User: What surface does this binder cover? It is a 63-residue minibinder, and its target is a bacterial dirigent protein.

Target sequence: MKFRKLATGFVTLALVSAVASGPAIAQQPVAAPVAKKYTTLVLNQGVPKIDVLTTMVGQDIESIVIFSAPLTTKAGKSAGNVAGFLTDLEIGATGSEIRFRNISFMLKGGQIIANGTGEYESTDRELPVQRPSKIAIIGGTGKYIGASGEVITRKNADGTFRHVFRLLK

Starting binder: GVEELRAILKLLRNIAWKLGSLMDETPPGSGDYEALERAREEYVALFKEYAPIYGERVAAAKQ

Backbone model:
Amino acid sequence: MKFRKLATGFVTLALVSAVASGPAIAQQPVAAPVAKKYTTLVLNQGVPKIDVLTTMVGQDIESIVIFSAPLTTKAGKSAGNVAGFLTDLEIGATGSEIRFRNISFMLKGGQIIANGTGEYESTDRELPVQRPSKIAIIGGTGKYIGASGEVITRKNADGTFRHVFRLLK
Amino acid sequence: GVEELRAILKLLRNIAWKLGSLMDETPPGSGDYEALERAREEYVALFKEYAPIYGERVAAAKQ
């Protein structure tokens, strides 16, 4: 057994003594949640072109799923393209796995960049219909400089996708 | 071992992905498409058979 880091114990004891009213913090009135202001953008996506890059590293197999697709507005007008790649964070014991999603939305006037995760069936290359994915908008270019917020991606039964962006003002 | 089973699962998954890509390039309803689809289903079934075994081996290693 090695030394434990118990220095926090002494500080915690002193803080408990100095703050005799821990439950009082929990009893304070809860401020109403501040509503976040955002604008909504909805884009439809065509059936993606999907490529898989696989390499051997010793006895191990490493893969990247790469995809691209056209984007349209709700009215069906061309709105640009989406491209991205997926890396595998873990292989699951239940037939599913979590993948890291790295996505660029190439739109008129600039790009929106989004990162995050989604849950996939391990044997499928695409997000399943039953499990939409929400990922963070981490930036943008041009018209979208400073973009932040989230995008929710959902696969439709016909193989197309829908993206709902919540862009913070 | 656990590492070999993980590698086997990755291989089965990658084969299923490749067969899916080949199906995307093949006319639906063709004989070739149907053969690819059957092959893919077999690799998916193998994956689903061995994935729980991998989960059990991982859980046992934590004891």
């Amino acid at each position: 057994m090695k030394f434990r880091k118990l220095a926090t114990g002494f500080v915690t004891l002193a803080l408990v003594s100095a703050v005799a009213s821990g439950p009082a913090i929990a009893q304070q009135p809860v401020a109403a949640p501040v509503a976040k202001k955002y604008t909504t953008l909805v884009l439809n996506q065509g059936v993606p072109k999907i490529d898989v890059l696989t390499t051997m590293v010793g006895q191990d197999i490493e893969s990247i799923v790469i995809f691209s697709a056209p984007l349209t507005t709700k009215a069906g007008k061309s709105a640009g393209n989406v491209a991205g790649f997926l890396t595998d964070l873990e292989i699951g014991a239940t037939g599913s796995e979590i993948r890291f999603r790295n996505i660029s939305f190439m739109l008129k006037g600039g790009q929106i960049i989004a990162n995050g995760t989604g849950e996939y069936e391990s044997t499928d290359r695409e997000l399943p219909v039953q499990r939409p994915s929400k990922i963070a908008i981490i930036g943008g270019t041009g018209k979208y400089i400073g973009a932040s917020g989230e995008v929710i991606t959902r696969k439709n039964a016909d193989g197309t996708f829908r993206h709902v962006f919540r862009l913070l003002k | 071992g656990v590492e070999e089973l993980r590698a086997i699962l990755k291989l089965l998954r990658n084969i299923a992905w490749k067969l899916g890509s080949l199906m995307d390039e093949t006319p639906p309803g063709s004989g070739d498409y149907e053969a690819l689809e059957r092959a893919r289903e077999e690799y998916v079934a193998l994956f689903k058979e061995y994935a729980p075994i991998y989960g059990e081996r991982v859980a046992a290693a934590k004891q």

Reply: Two binder helices lie across a patch of strands and loops. The target offers acidic side chains (Asp60, Glu62, Asp88, Glu97), hydrophobic ones (Val52, Ile61, Ile91) and a loop running from Ser122 to Arg125. All structures and binding outcomes here are computed by a model rather than measured. Each trial is compared with the parent sequence, the best design up to that point.

User: Is predicted binding enhanced by the L9W, V44H variant?

Reply: No, it is predicted to be greatly diminished. In the parent sequence, Leu9 on helix 1 only grazes target Ile91, while Val44 on helix 2 rests against target Thr123. The variant has no reliable pose. A bulky tryptophan or a polar histidine could fit poorly, but their effects can't be separated.

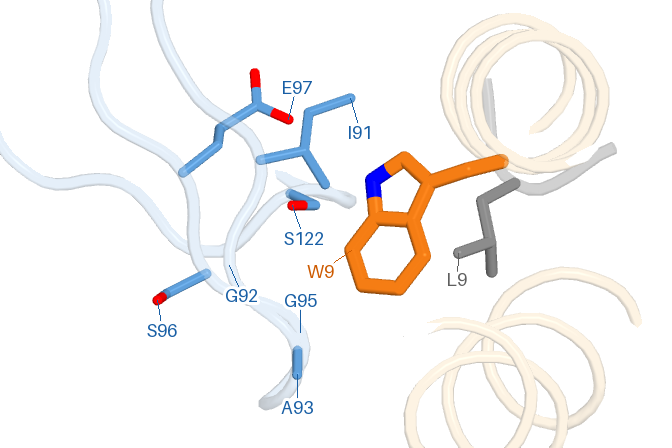
L9W, with the old side chain in gray, the new one in orange, and target residues including Ile91 and Glu97 in blue. In every panel, a dashed line is a polar contact in that particular model; the text follows the consensus of the predictions, so the two can differ.

User: Is W17L with F47L a gain-of-affinity pair in the model?

Reply: No, it reduces predicted affinity. Binder Trp17, on helix 1, spreads over target Val52, Ser63, Val65 and Thr123 to Arg125, and hydrogen bonds to the backbone of Ser122 and Asp124. Leucine keeps much of the packing but cannot make those bonds. On helix 2, binder Phe47 lies against target Gly95, Ser122 and Thr123, which Leu47 hardly reaches. Either loss could matter.

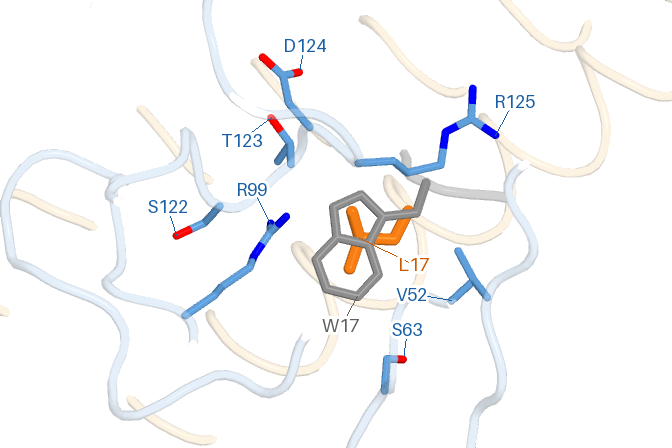
W17L beside target Val52, Ser63 and Ser122 to Arg125.

User: If the binder carried R13M and A51I, would its modelled binding get stronger?

Reply: No, it is expected to weaken sharply. Binder Arg13, on helix 1, forms salt bridges with target Asp88 and Glu97, while Ala51 on the binder's helix 2 just brushes target Gly92, Ala93 and Gly95. No dependable pose emerges. Losing a positive charge between two carboxylates is a plausible cause, though the larger isoleucine may contribute.

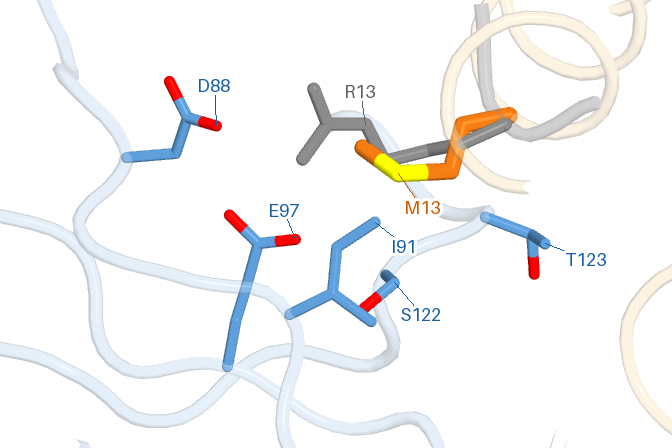
R13M near target Asp88, Ile91 and Glu97.

User: Tell me if R13M with D24I compromises predicted binding.

Reply: Yes, predicted binding is severely compromised, and the binder's placement is uncertain. Methionine again cannot bridge the target's acids, and isoleucine removes the helix 1 carboxylate that pairs with target Arg125. Two poor results sharing R13M cast suspicion on it, although neither isolates it.

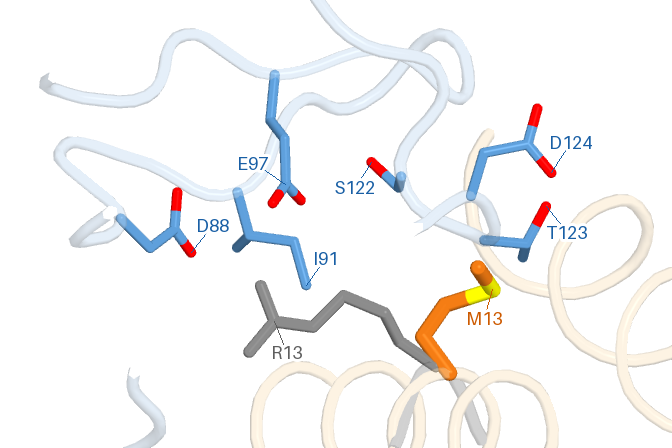
R13M laid onto the parent sequence's pose, near target Asp88 and Glu97.

User: Does the model show binding enhanced by F47L alone?

Reply: No, computed binding is greatly diminished. Leucine holds on to target Thr123 but gives up the packing against Gly95 and Ser122, suggesting that this surface needs the reach of a broad, flat ring. The drop is larger than when W17L accompanies it, and the contacts don't explain why.

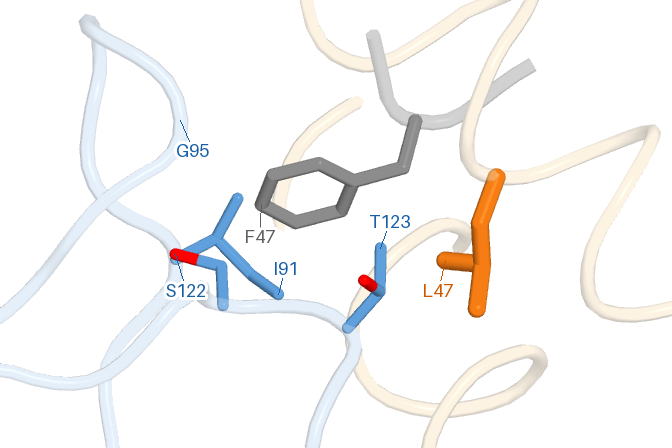
F47L facing target Ile91, Gly95, Ser122 and Thr123.

User: Are K10Q and R13L together a predicted gain in affinity?

Reply: No, predicted affinity falls steeply. Binder Lys10, on helix 1, pairs with target Asp60 and Glu62 and hydrogen bonds to the backbone of Ile61. The two changes neutralize side chains serving four target acids, and the model finds no convincing pose. Lost charge complementarity is the likely reason.

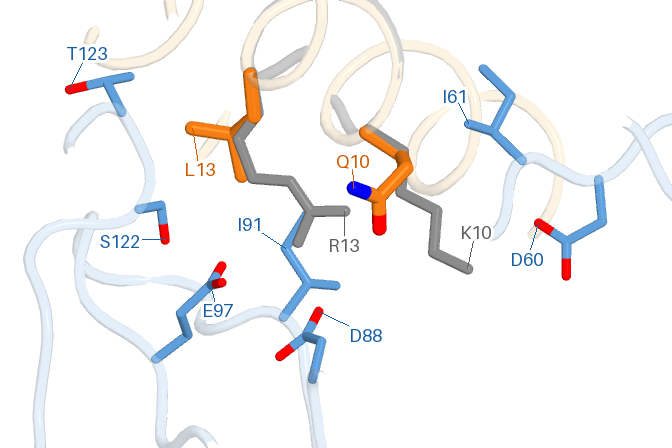
K10Q and R13L laid onto the parent sequence's pose, near target Asp60, Asp88 and Glu97.

User: With W17T, would the binder be expected to bind more strongly?

Reply: No, it is expected to bind far more weakly. The variant cannot be placed with confidence. Threonine is short and polar, so it probably cannot cover the stretch from target Val52 to Arg125 that tryptophan spans and leucine still touches.

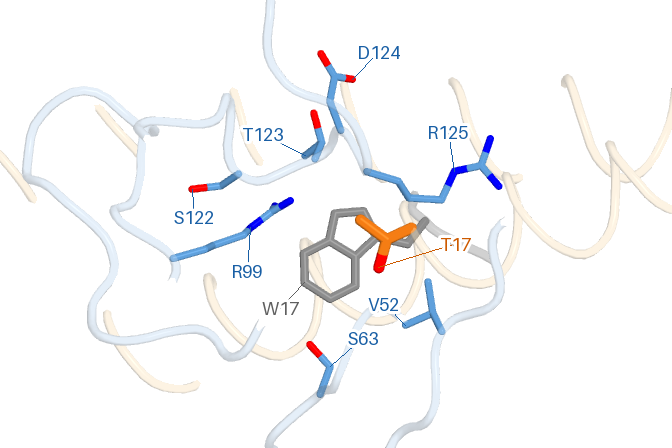
W17T among target Val52, Ser63, Thr123 and Arg125.

User: Tell me if D24N with P52K compromises binding in the model.

Reply: Yes, modelled binding is badly compromised. Asparagine resembles binder Asp24 in shape but lacks the charge for its salt bridge to target Arg125. Binder Pro52, on helix 2, only skims target Ala93, though replacing a proline can alter helix geometry. Without a trustworthy pose, the cause stays open.

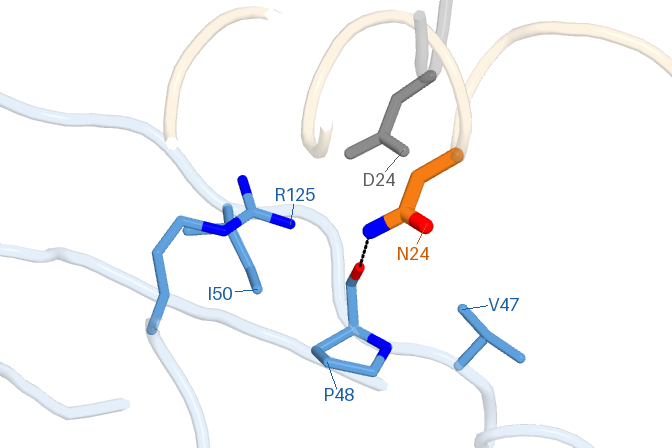
D24N near target Val47, Pro48, Ile50 and Arg125.

User: Is computed binding enhanced by the R13K variant?

Reply: Yes, it is predicted to be enhanced, and R13K enters the parent sequence. Lysine keeps both salt bridges to target Asp88 and Glu97 and the contact with Ser122, and adds one with Thr123. Nearby, binder Asn14 gains a hydrogen bond to target Thr54 and packing against Ile61, while binder Lys10 lets go of that isoleucine. The slimmer cation may let the helix settle more favorably.

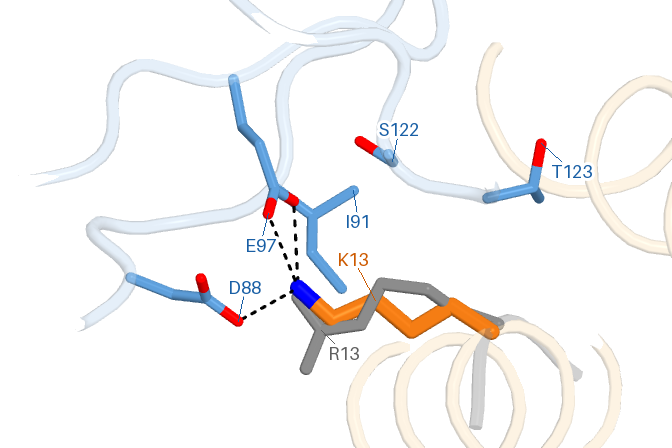
R13K with target Asp88, Glu97, Ser122 and Thr123.

User: Is K10E with A51I predicted to be a gain-of-affinity pair?

Reply: No, it reduces modelled affinity. Binder Glu10 touches target Ile91 but loses lysine's salt bridges to Asp60 and Glu62. Binder Ile51 gains packing against target Thr94 and Gly95, and binder Arg6 switches from target Asp60 to Glu90. Putting an acid near other acids probably hurts, though both changes may contribute.

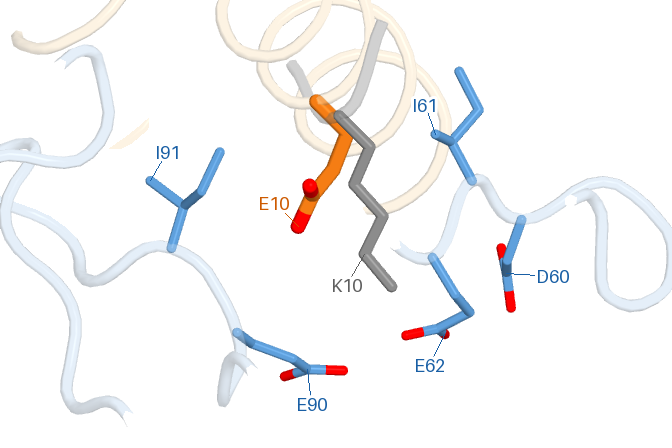
K10E near target Asp60, Glu62, Glu90 and Ile91.

User: If the binder carried R6L and Y54F, would predicted binding get stronger?

Reply: No, it is predicted to weaken instead. Binder Arg6, early in helix 1, forms a salt bridge with target Asp60. Binder Tyr54, on helix 2, hydrogen bonds to target Glu90 and leans on Ile91. Both replacements lack the necessary polar groups and only graze that isoleucine, so little seems to offset the losses.

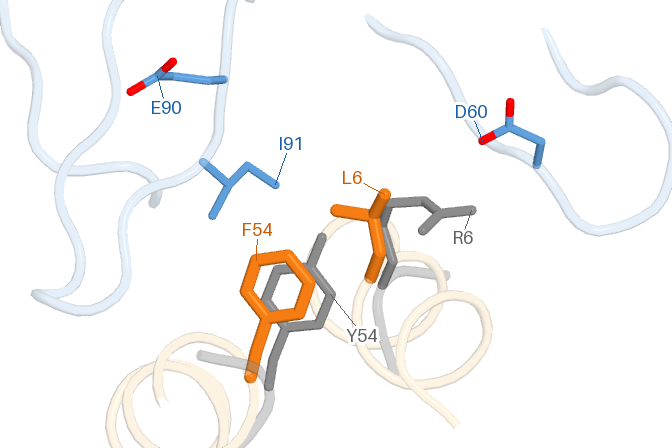
R6L and Y54F around target Asp60, Glu90 and Ile91.

User: Tell me if K13R with R40W is expected to compromise binding.

Reply: Yes, predicted binding is compromised. The restored binder Arg13 bridges to target Glu97 but misses Asp88. On helix 2, binder Arg40 pairs with target Asp124 and hydrogen bonds to the backbone of Thr123, whereas tryptophan makes only a glancing contact. Since K13R undoes an earlier gain, R40W can't take all the blame.

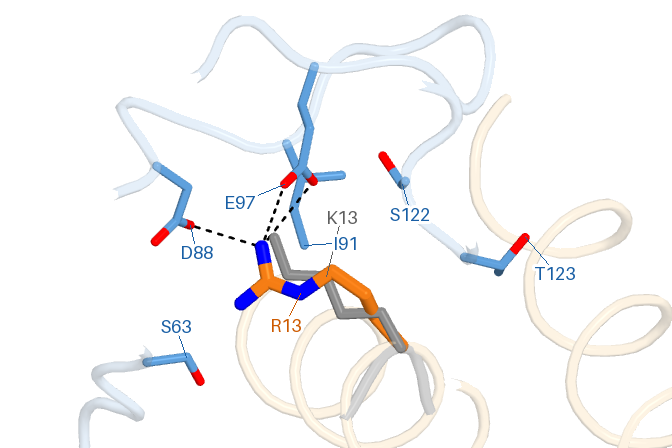
K13R beside target Asp88, Glu97 and Ser122.

User: Is modelled binding enhanced by the W17L, S21T variant?

Reply: Yes, it is predicted to be enhanced, and both changes join R13K in the parent sequence. Binder Leu17 gives up tryptophan's hydrogen bond to the target backbone but fits against Val52, Thr123, Asp124 and Arg125. One helical turn along, binder Thr21 keeps serine's hydrogen bond to target Arg125 and adds one to the backbone of Ile50. The smaller leucine may help threonine reach that strand, but neither change can be credited alone.

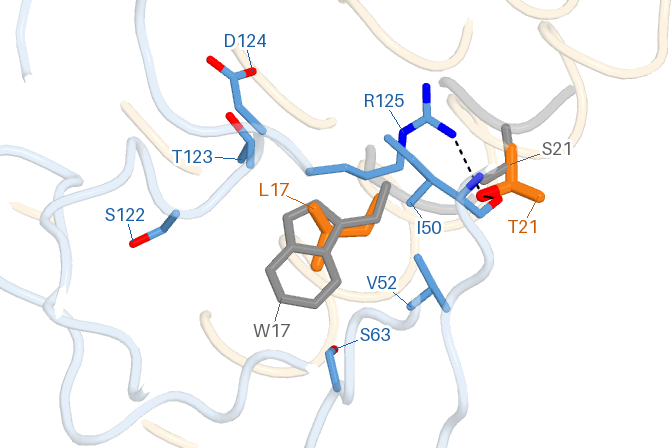
W17L and S21T with target Ile50, Val52 and Ser122 to Arg125.

User: Do G20A and P28K give a computed gain in affinity?

Reply: No, predicted affinity is about unchanged, so neither is kept. Binder Ala20, on helix 1, presses on target Arg125, which glycine scarcely meets. Binder position 28 lies in a loop and has no lasting target contact either way. The added packing may be offset elsewhere, since binder Thr21 loses its bond to target Ile50 and binder Lys10 loses a salt bridge to target Asp88.

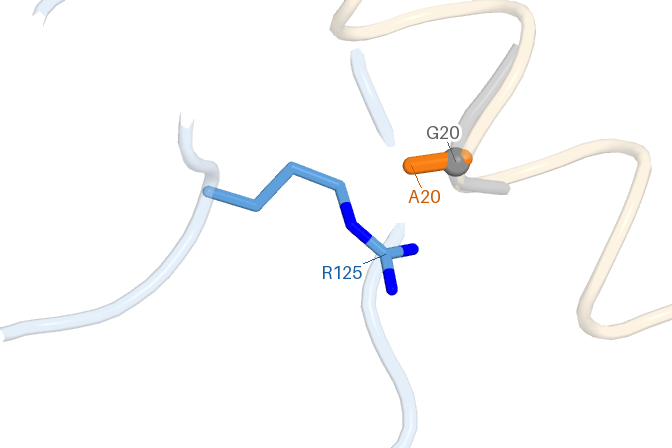
G20A next to target Arg125.

User: If the binder carried K18Y and A51V, would it bind more tightly in the model?

Reply: No, modelled binding would weaken greatly. Binder Lys18, on helix 1, lies along target Val52 and hydrogen bonds to its backbone and to Thr54; tyrosine keeps none of this. Binder Val51 gains contact with target Thr94 and Gly95, but binder Arg6 and Lys10 lose packing against target Asp60. The pair may tilt the binder away from the strands.

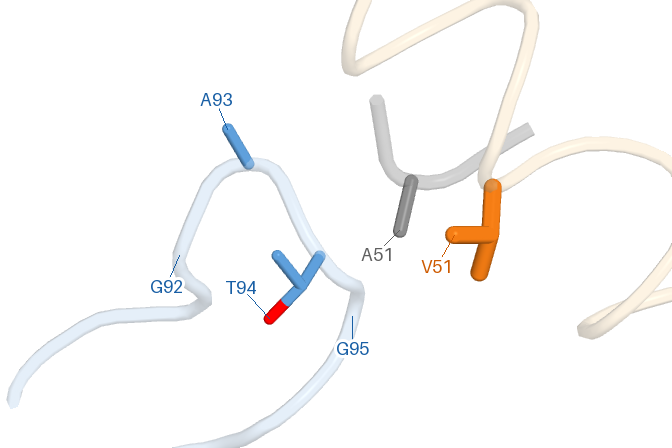
A51V beside target Gly92, Ala93, Thr94 and Gly95.

User: Tell me if K18H compromises predicted binding.

Reply: No, predicted binding is intact, at about the same level, and the parent sequence keeps Lys18. Histidine loses the backbone bond but still touches target Val52 and hydrogen bonds to Thr54. Those contacts appear to be enough here, even without lysine's full positive charge.

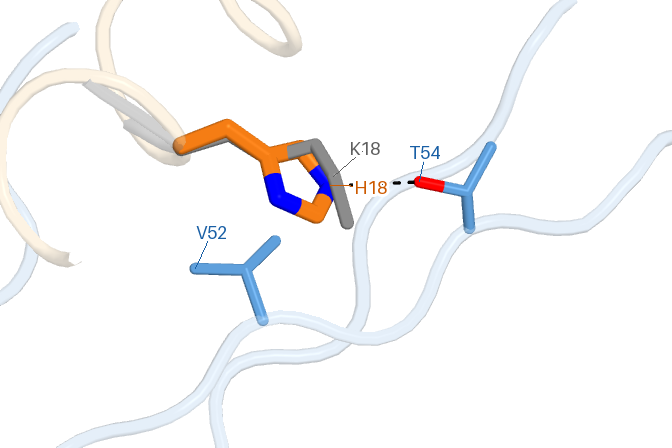
K18H with target Val52 and Thr54.

User: Is binding expected to be enhanced by the K10N, A51L variant?

Reply: No, it is expected to be much diminished. In the current parent sequence, Lys10 bridges to target Glu62 and Asp88 and lies against Asp60 and Ile91. Short, neutral asparagine hardly reaches any of them. Binder Leu51 adds packing along target Ala93 to Gly95, which either fails to compensate or is itself unhelpful.

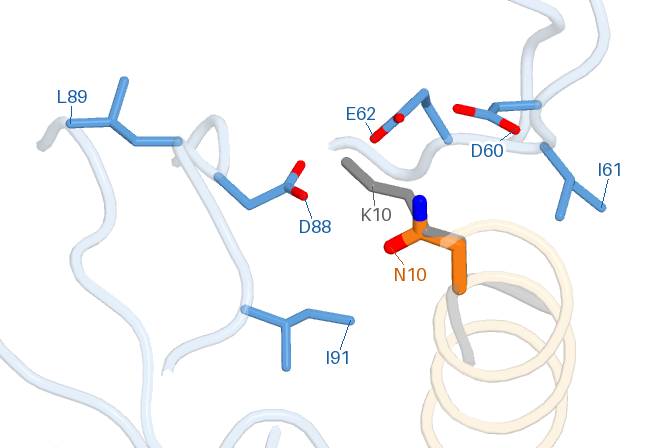
K10N among target Asp60, Glu62, Asp88 and Ile91.

User: Is K13R with L17W a gain-of-affinity pair in the predictions?

Reply: No, it greatly reduces predicted affinity. Binder Arg13 bridges to target Asp88 and Glu97, as lysine does, and binder Trp17 recovers its broad packing and backbone bonds. Binder Lys10 loses its salt bridge to target Glu62 and gains one to Asp60. These contacts don't account for so large a drop. The variant is the starting binder plus S21T, so threonine alone seems insufficient to sustain the gains.

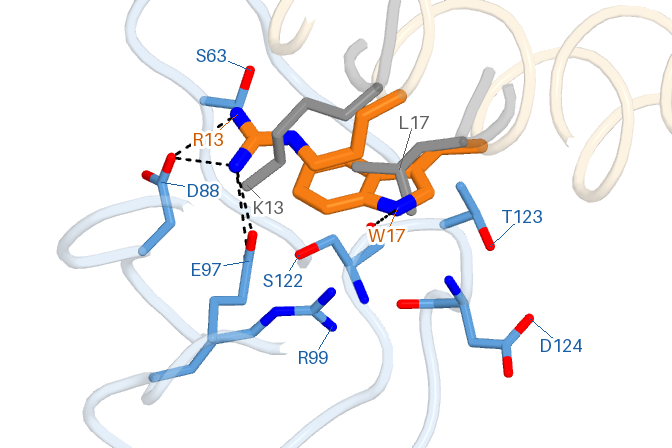
K13R and L17W near target Ser63, Asp88, Glu97 and Ser122 to Asp124.

User: If the binder carried R40Q, would computed binding get stronger?

Reply: No, it is predicted to weaken. Glutamine is shorter and uncharged, and loses both the salt bridge to target Asp124 and the bond to the backbone of Thr123. Binder Asn14 and Lys18 also lose their bonds to target Thr54, suggesting that this arginine helps position the whole binder.

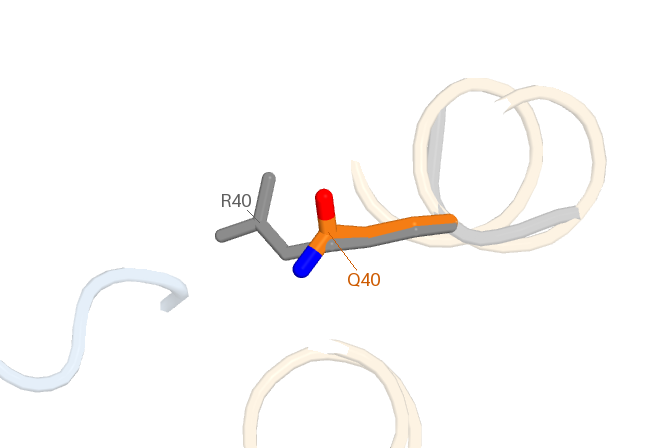
R40Q with the old binder laid onto the new pose, and no target residue close enough to be drawn.

User: Which design comes out best, and what does this target want from a binder?

Reply: The best carries R13K, W17L and S21T. It is predicted to bind far better than the start, with a confidently modelled interface.

Final binder: GVEELRAILKLLKNIALKLGTLMDETPPGSGDYEALERAREEYVALFKEYAPIYGERVAAAKQ

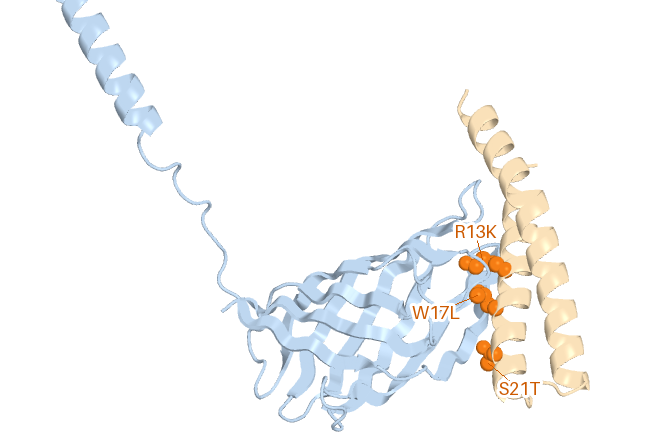
The final complex, with the target in pale blue, the binder in pale orange and the side chains that differ from the start as orange spheres.

The predictions favor positive charges at binder positions 6, 10 and 13, facing target Asp60, Glu62, Asp88 and Glu97, with lysine preferred to arginine at 13. Further along helix 1, they favor hydrophobic Leu17 paired with Thr21. Binder Asn14 and either lysine or histidine at 18 supply hydrogen bonds to target Thr54.

Around the target's Ser122 to Arg125 loop, they favor the aromatic ring of binder Phe47 and the long, charged Arg40, each supported by a single change. Keeping binder Asp24 and Val44 also looks sensible, though that evidence comes only from paired changes.

The predictions argue against neutralizing or reversing the charges that face the acidic patch, and against threonine at binder position 17, glutamine at 40 or leucine at 47. Every variant enlarging binder Ala51 also fares worse, always alongside another change, so extra packing there does not appear to make up for lost salt bridges or hydrogen bonds.